Editing a minibinder against a DUF4232 domain

The surface this binder covers lies along two strands of a DUF4232 domain-containing protein from Microbacteriaceae, and takes in the leucines and valines between them and some neighboring loops. All structures and binding effects here are computed, and no binder has been made or tested.

Target sequence: MEVTLVLTNNGSAQCALQGWPGVSFVGDGNGTQLGAPADFDRSAPHPTVTLQPGGTAQAALKIVQAGNYSESECDPKQADGFRVYPPGSTESLFVKDADVTACQSDSISLLTVKALVPGA

Starting binder, 75 residues: MKEKFKLYVSENGFAYRQNGNPYYYPKKNSDKIELLLGAPEPQEFTYEELLKLLIEFGYSKEEAEKIIKEIDKEQ

Binder strand 3 forms backbone hydrogen bonds with target Phe94 and Lys96, while strand 4 runs alongside target Thr4 to Asn10. Each variant is made from, and compared with, the template: the best design so far, initially the starting binder.

1. What do Y23F, E34R, L37V and G38D do together? Predicted affinity is far lower, and the complex cannot be modelled reliably. Binder Leu37 reaches target Leu7, Leu17 and Pro86 in the template, and a shorter valine may fall short of them, but any of the edits could be responsible.

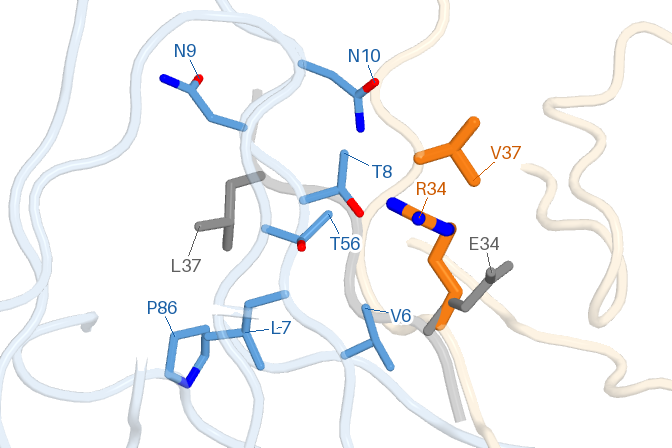
L37V and E34R near target Val6, Leu7 and Pro86, with the variant laid onto the template's pose, old side chains gray, new ones orange and target residues blue. These views use one predicted model apiece and draw its polar contacts as dashes; a bond that most other predictions lack is treated as absent in the text.

2. How does Y24R, in strand 3, fare? It is expected to reduce affinity. Arginine keeps the backbone bonds and still meets target Val95, but loses the tyrosine's contact with target Leu93, and binder Lys28 gives up its salt bridge to target Asp99. A charged side chain probably suits this nonpolar patch poorly.

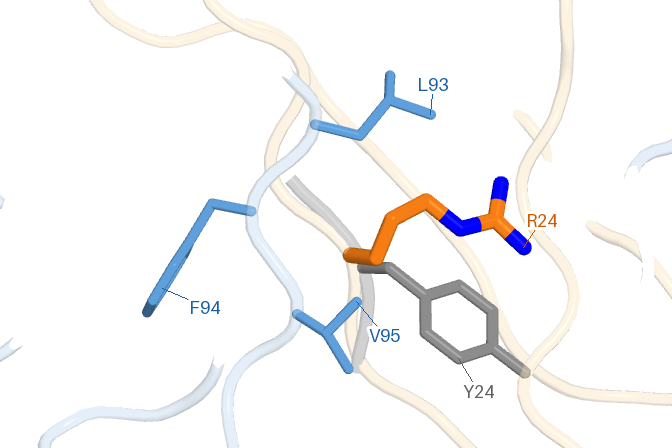
Y24R beside target Leu93, Phe94 and Val95.

3. What comes of P26M, E34P and L35Q? They are predicted to destabilize the complex severely, leaving no dependable binding mode. Glutamine puts a polar group where leucine meets target Leu7, Val84 and Leu93, and proline, lacking an amide hydrogen, could disrupt strand 4. Both explanations are plausible, and neither is tested separately.

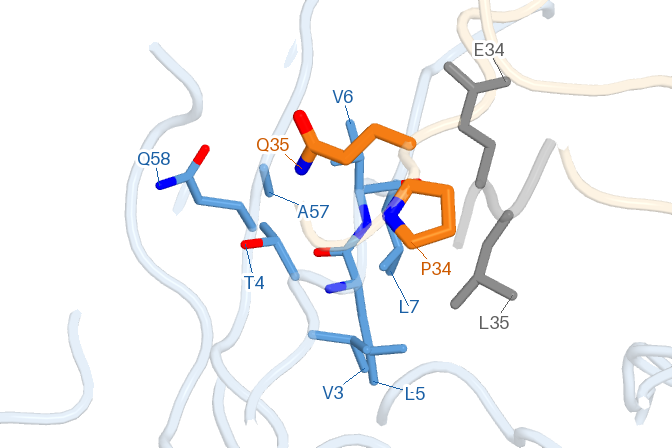
L35Q and E34P near target Leu5, Val6 and Leu7, with the variant laid onto the template's pose.

4. Does D31T, in the loop before strand 4, matter? It is predicted to be beneficial and enters the template. Threonine retains the backbone bond to target Thr4, while target Val95 trades binder Tyr24 for Leu35. Threonine's preference for extended backbones may help, as may removing a negative charge near target Glu2.

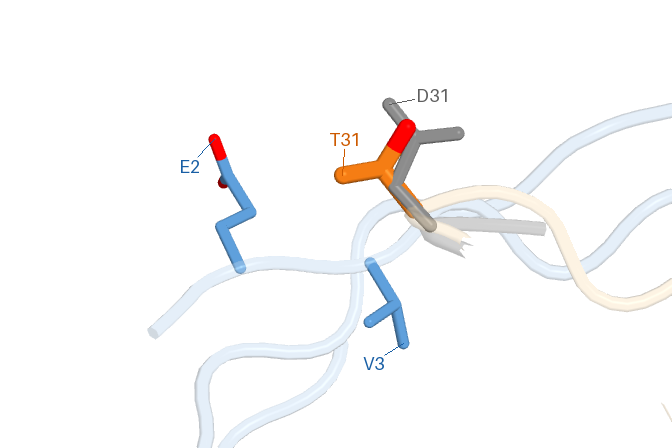
D31T beside target Glu2 and Val3.

5. What about Y23K, S30T and L37A? This variant is computed to be highly unfavorable. Lysine still meets target Phe94 but loses the tyrosine's contact with target Lys96, which it may repel. Alanine abandons target Leu7, Leu17 and Pro86, keeping only a backbone bond to Asn10. Position 30 remains marginal.

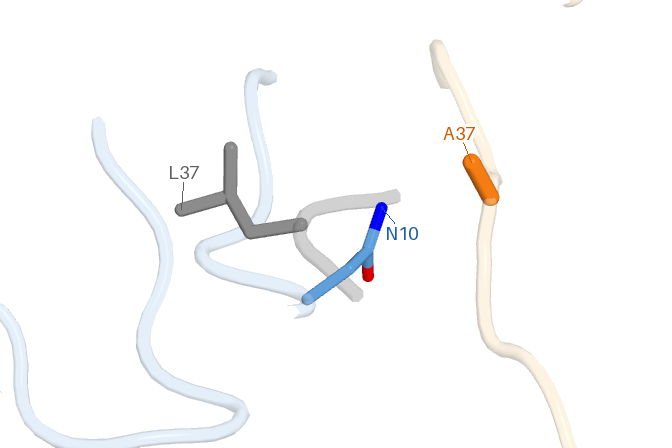
L37A near target Asn10, with the old binder laid onto the new pose.

6. And L37A with Y16D, Y24M and L36T? Predicted affinity is about the same, so the template stays. Alanine sheds the same nonpolar contacts, but Met24 covers target Leu93, Phe94 and Val95, and new hydrogen bonds join binder Thr36 to target Thr8 and binder Asn21 to target Ser92. These may compensate; evidently Leu37 is replaceable in some settings.

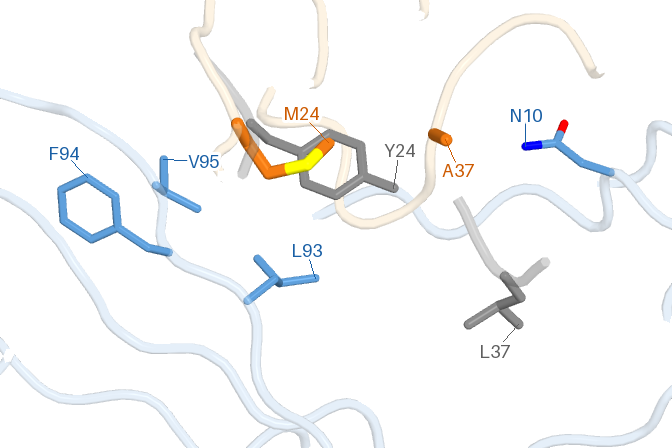
L37A and Y24M near target Asn10, Leu93 and Val95, with the old binder laid onto the new pose.

7. What follows from Y25G, K32N, L37M and P40F? The set is predicted to be neutral and is not kept. Methionine, nonpolar like leucine, still reaches target Leu7, Leu17 and Pro86, and Phe40 only grazes target Asn10. Gly25 loses target Lys96 and Asn32 loosens from target Val6, suggesting that those contacts are dispensable here.

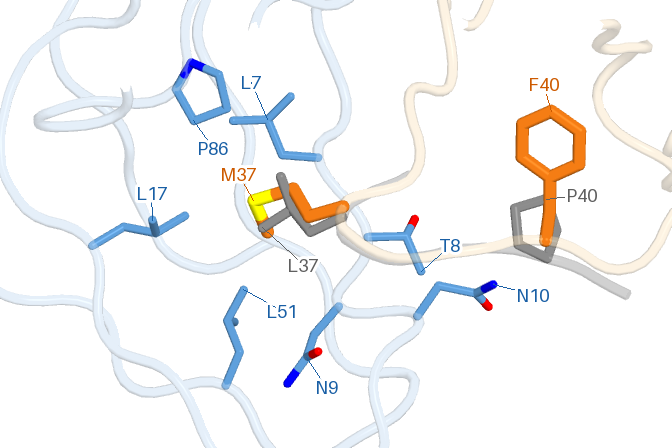
L37M and P40F near target Leu7, Asn10, Leu17 and Pro86.

8. How does P40E, in the loop after strand 4, perform alone? It is expected to reduce affinity sharply. Proline and glutamate both merely brush target Asn10, while target Val95 exchanges binder Pro26 and Leu35 for Tyr24. These shifts hardly explain so large an effect.

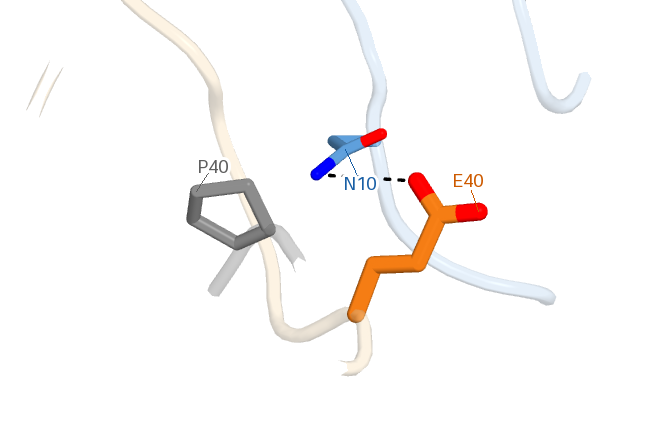
P40E near target Asn10.

9. What if P22T and E74Q accompany P40E? Predicted affinity is higher, and all three join the template. Thr22 makes a backbone bond to target Phe94, using an amide hydrogen that proline lacks, and Glu40 now rests against target Asn10. Gln74 stays peripheral. Improved strand pairing is a plausible cause, though no variant isolates it, and the effect of Glu40 apparently depends on its company.

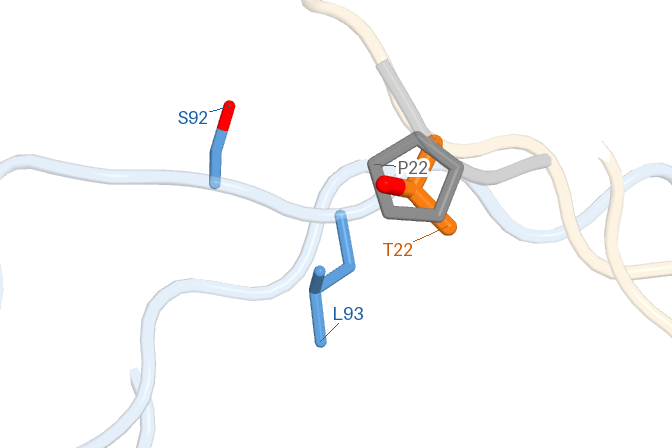
P22T beside target Ser92 and Leu93.

10. What is the effect of S10V, L35I, A39E and F45L? They are predicted to stabilize the complex and are carried forward. Ile35 keeps its backbone bonds and its contacts with target Val84 and Leu93 while adding Leu7, and binder Leu37 regains target Pro86. Isoleucine suits both a strand and a nonpolar site, but the other edits, with little or no target contact, could contribute through the fold.

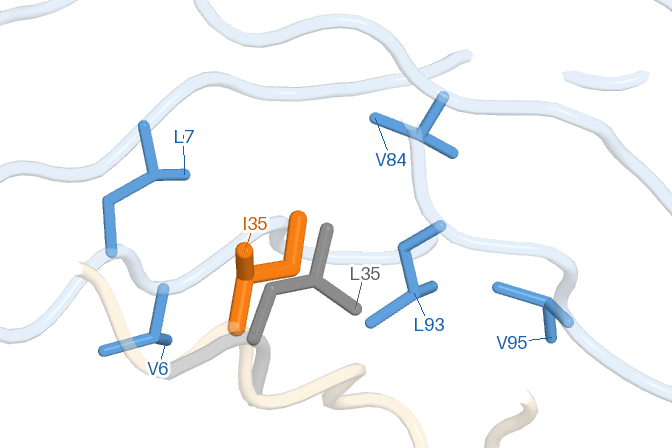
L35I among target Leu7, Val84 and Leu93.

11. Do Q18H, N29G and Q74E make a difference? Predicted affinity hardly moves, and the template stands. None of these positions holds a steady contact with the target before or after, which fits the result.

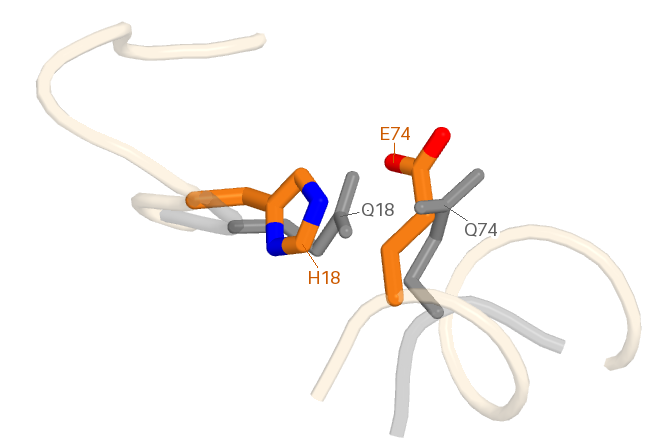
Q18H and Q74E, with no target residue close enough to draw.

12. Where do T22W, K32T, I35Y and L36S lead? The combination is computed to be unfavorable. Tyr35 meets target Pro86 instead of Val84, and binder Leu37 loses Pro86, so the ring may crowd its neighbor. Ser36 swaps leucine's contact with target Thr8 for a hydrogen bond to Asn10. A new backbone bond from Trp22 to target Ser92 apparently does not compensate.

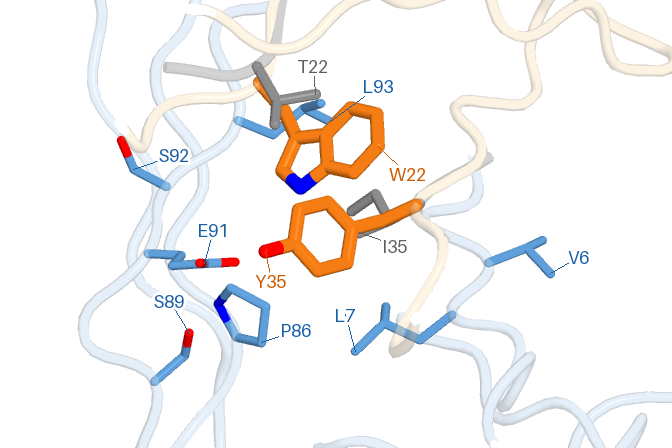
I35Y and T22W near target Leu7, Pro86, Ser92 and Leu93.

13. How do Y23R, Y24R, P26Q and L36E turn out? They are predicted to be strongly deleterious, and the binder's placement becomes uncertain. The arginines replace rings lying against target Leu93 through Lys96, and may be repelled by that lysine. Polar groups also replace the side chains covering target Val95 and Thr8, so the blame cannot be assigned.

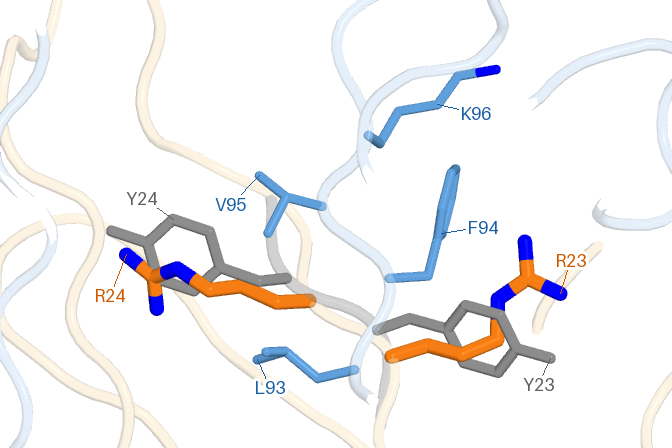
Y24R and Y23R near target Leu93, Phe94, Val95 and Lys96.

14. What does P26W, at the end of strand 3, do? Predicted affinity is lower. Tryptophan keeps target Val95, adds Val3 and Asp97, and hydrogen-bonds to the latter. The added contacts do not explain the decline; perhaps proline's rigidity helps shape the following loop.

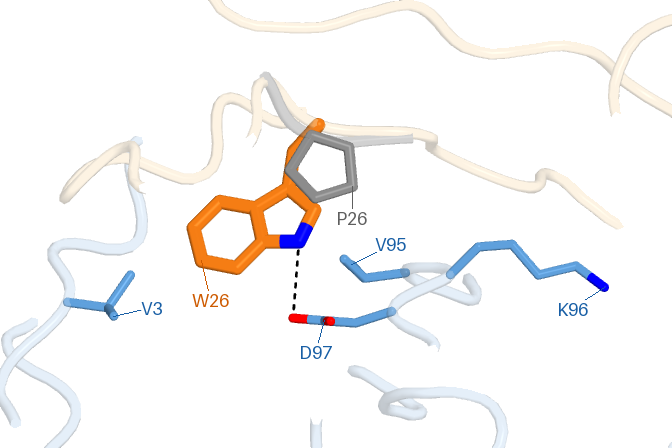
P26W near target Val3, Val95 and Asp97.

15. What happens with the loop edit E41N? It is predicted to be neutral and is not adopted. Neither side chain engages the target, and new backbone bonds from binder Gly38 and Glu40 to target Asn10 bring no evident advantage.

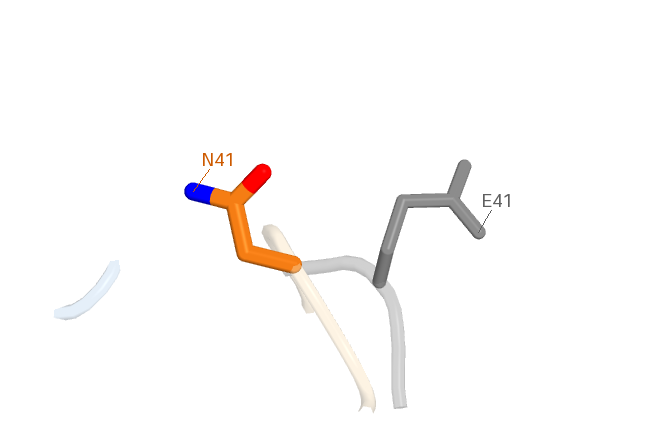
E41N, with no target residue close enough to draw.

16. What about E34A, in strand 4? Predicted affinity is much lower. Both residues only skim target Val6, although binder Thr22 loses target Leu93 and Ile35 loses target Val84. The contacts at position 34 offer no explanation; glutamate may instead support the binder's own sheet.

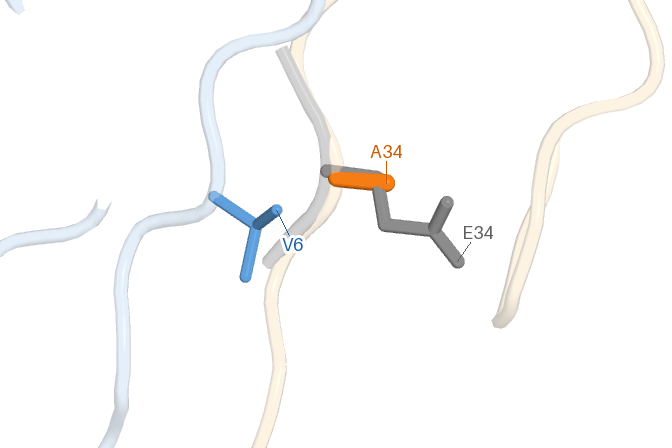
E34A beside target Val6.

17. How do T22M, Y24L, K32L and L37D fare? They are expected to reduce affinity greatly, and no trustworthy complex emerges. Aspartate would bring a charge among target Leu7, Leu17 and Pro86, making it a likely suspect, though the other edits also alter interface residues.

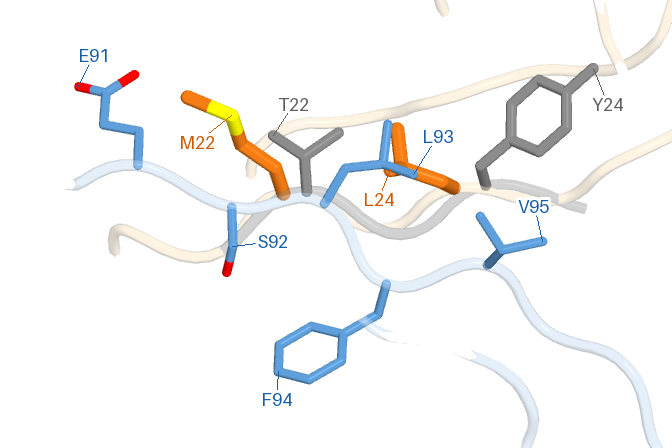
Y24L and T22M near target Leu93, Phe94 and Val95, with the variant laid onto the template's pose.

18. What results from Y24R, I33L, L37M and E70R? The variant is predicted to be highly deleterious, with no well-defined placement. Arg70 would face target Lys96 with a like charge where glutamate forms a salt bridge, and Leu33 reshapes the side chain meeting target Val3, Leu5 and Val95. Y24R is already computed to be unfavorable alone, whereas L37M appeared in a neutral variant.

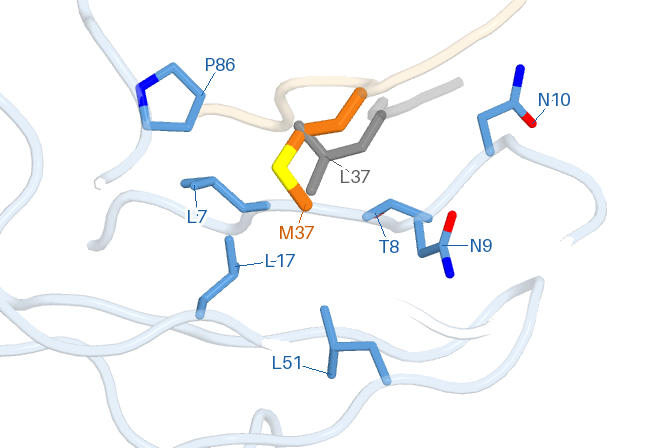
L37M near target Leu7, Leu17 and Pro86.

The best design is variant 10, carrying S10V, P22T, D31T, L35I, A39E, P40E, F45L and E74Q. Its interface is modelled with confidence, and its predicted affinity is far higher than the starting binder's.

Final sequence: MKEKFKLYVVENGFAYRQNGNTYYYPKKNSTKIEILLGEEEPQELTYEELLKLLIEFGYSKEEAEKIIKEIDKQQ

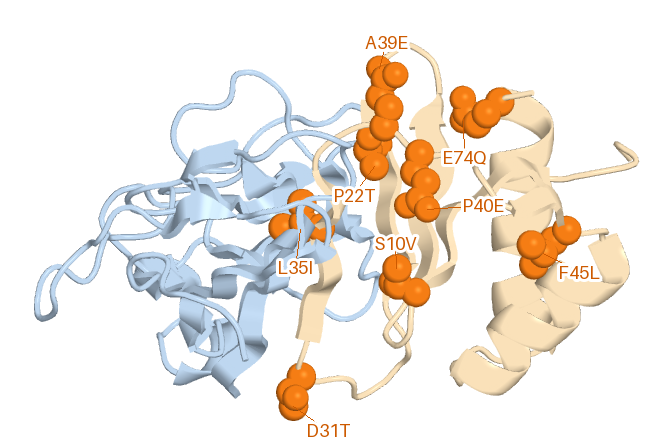
The final complex, with the target pale blue, the binder pale orange and side chains that differ from the start as orange spheres.

The predictions favor a binder that pairs with both target strands and covers the nonpolar residues between them. Binder Thr22 and Tyr24 supply backbone bonds to target Phe94 and Lys96, while Thr31, Ile33, Ile35 and Leu37 follow target Thr4 through Gly11. Aliphatic side chains suit binder positions 33, 35 and 37, with some latitude at 37. Tyrosine suits 23 and 24, with methionine tolerated at 24 in one combination. At the rim, binder Glu70 and Lys28 complement target Lys96 and Asp99.

The predictions also favor keeping binder Pro26 and Glu34, and avoiding arginine at 24. More tentatively, since these edits came in groups, they argue against positive charge at 23 or 70, glutamine or tyrosine at 35, and aspartate at 37.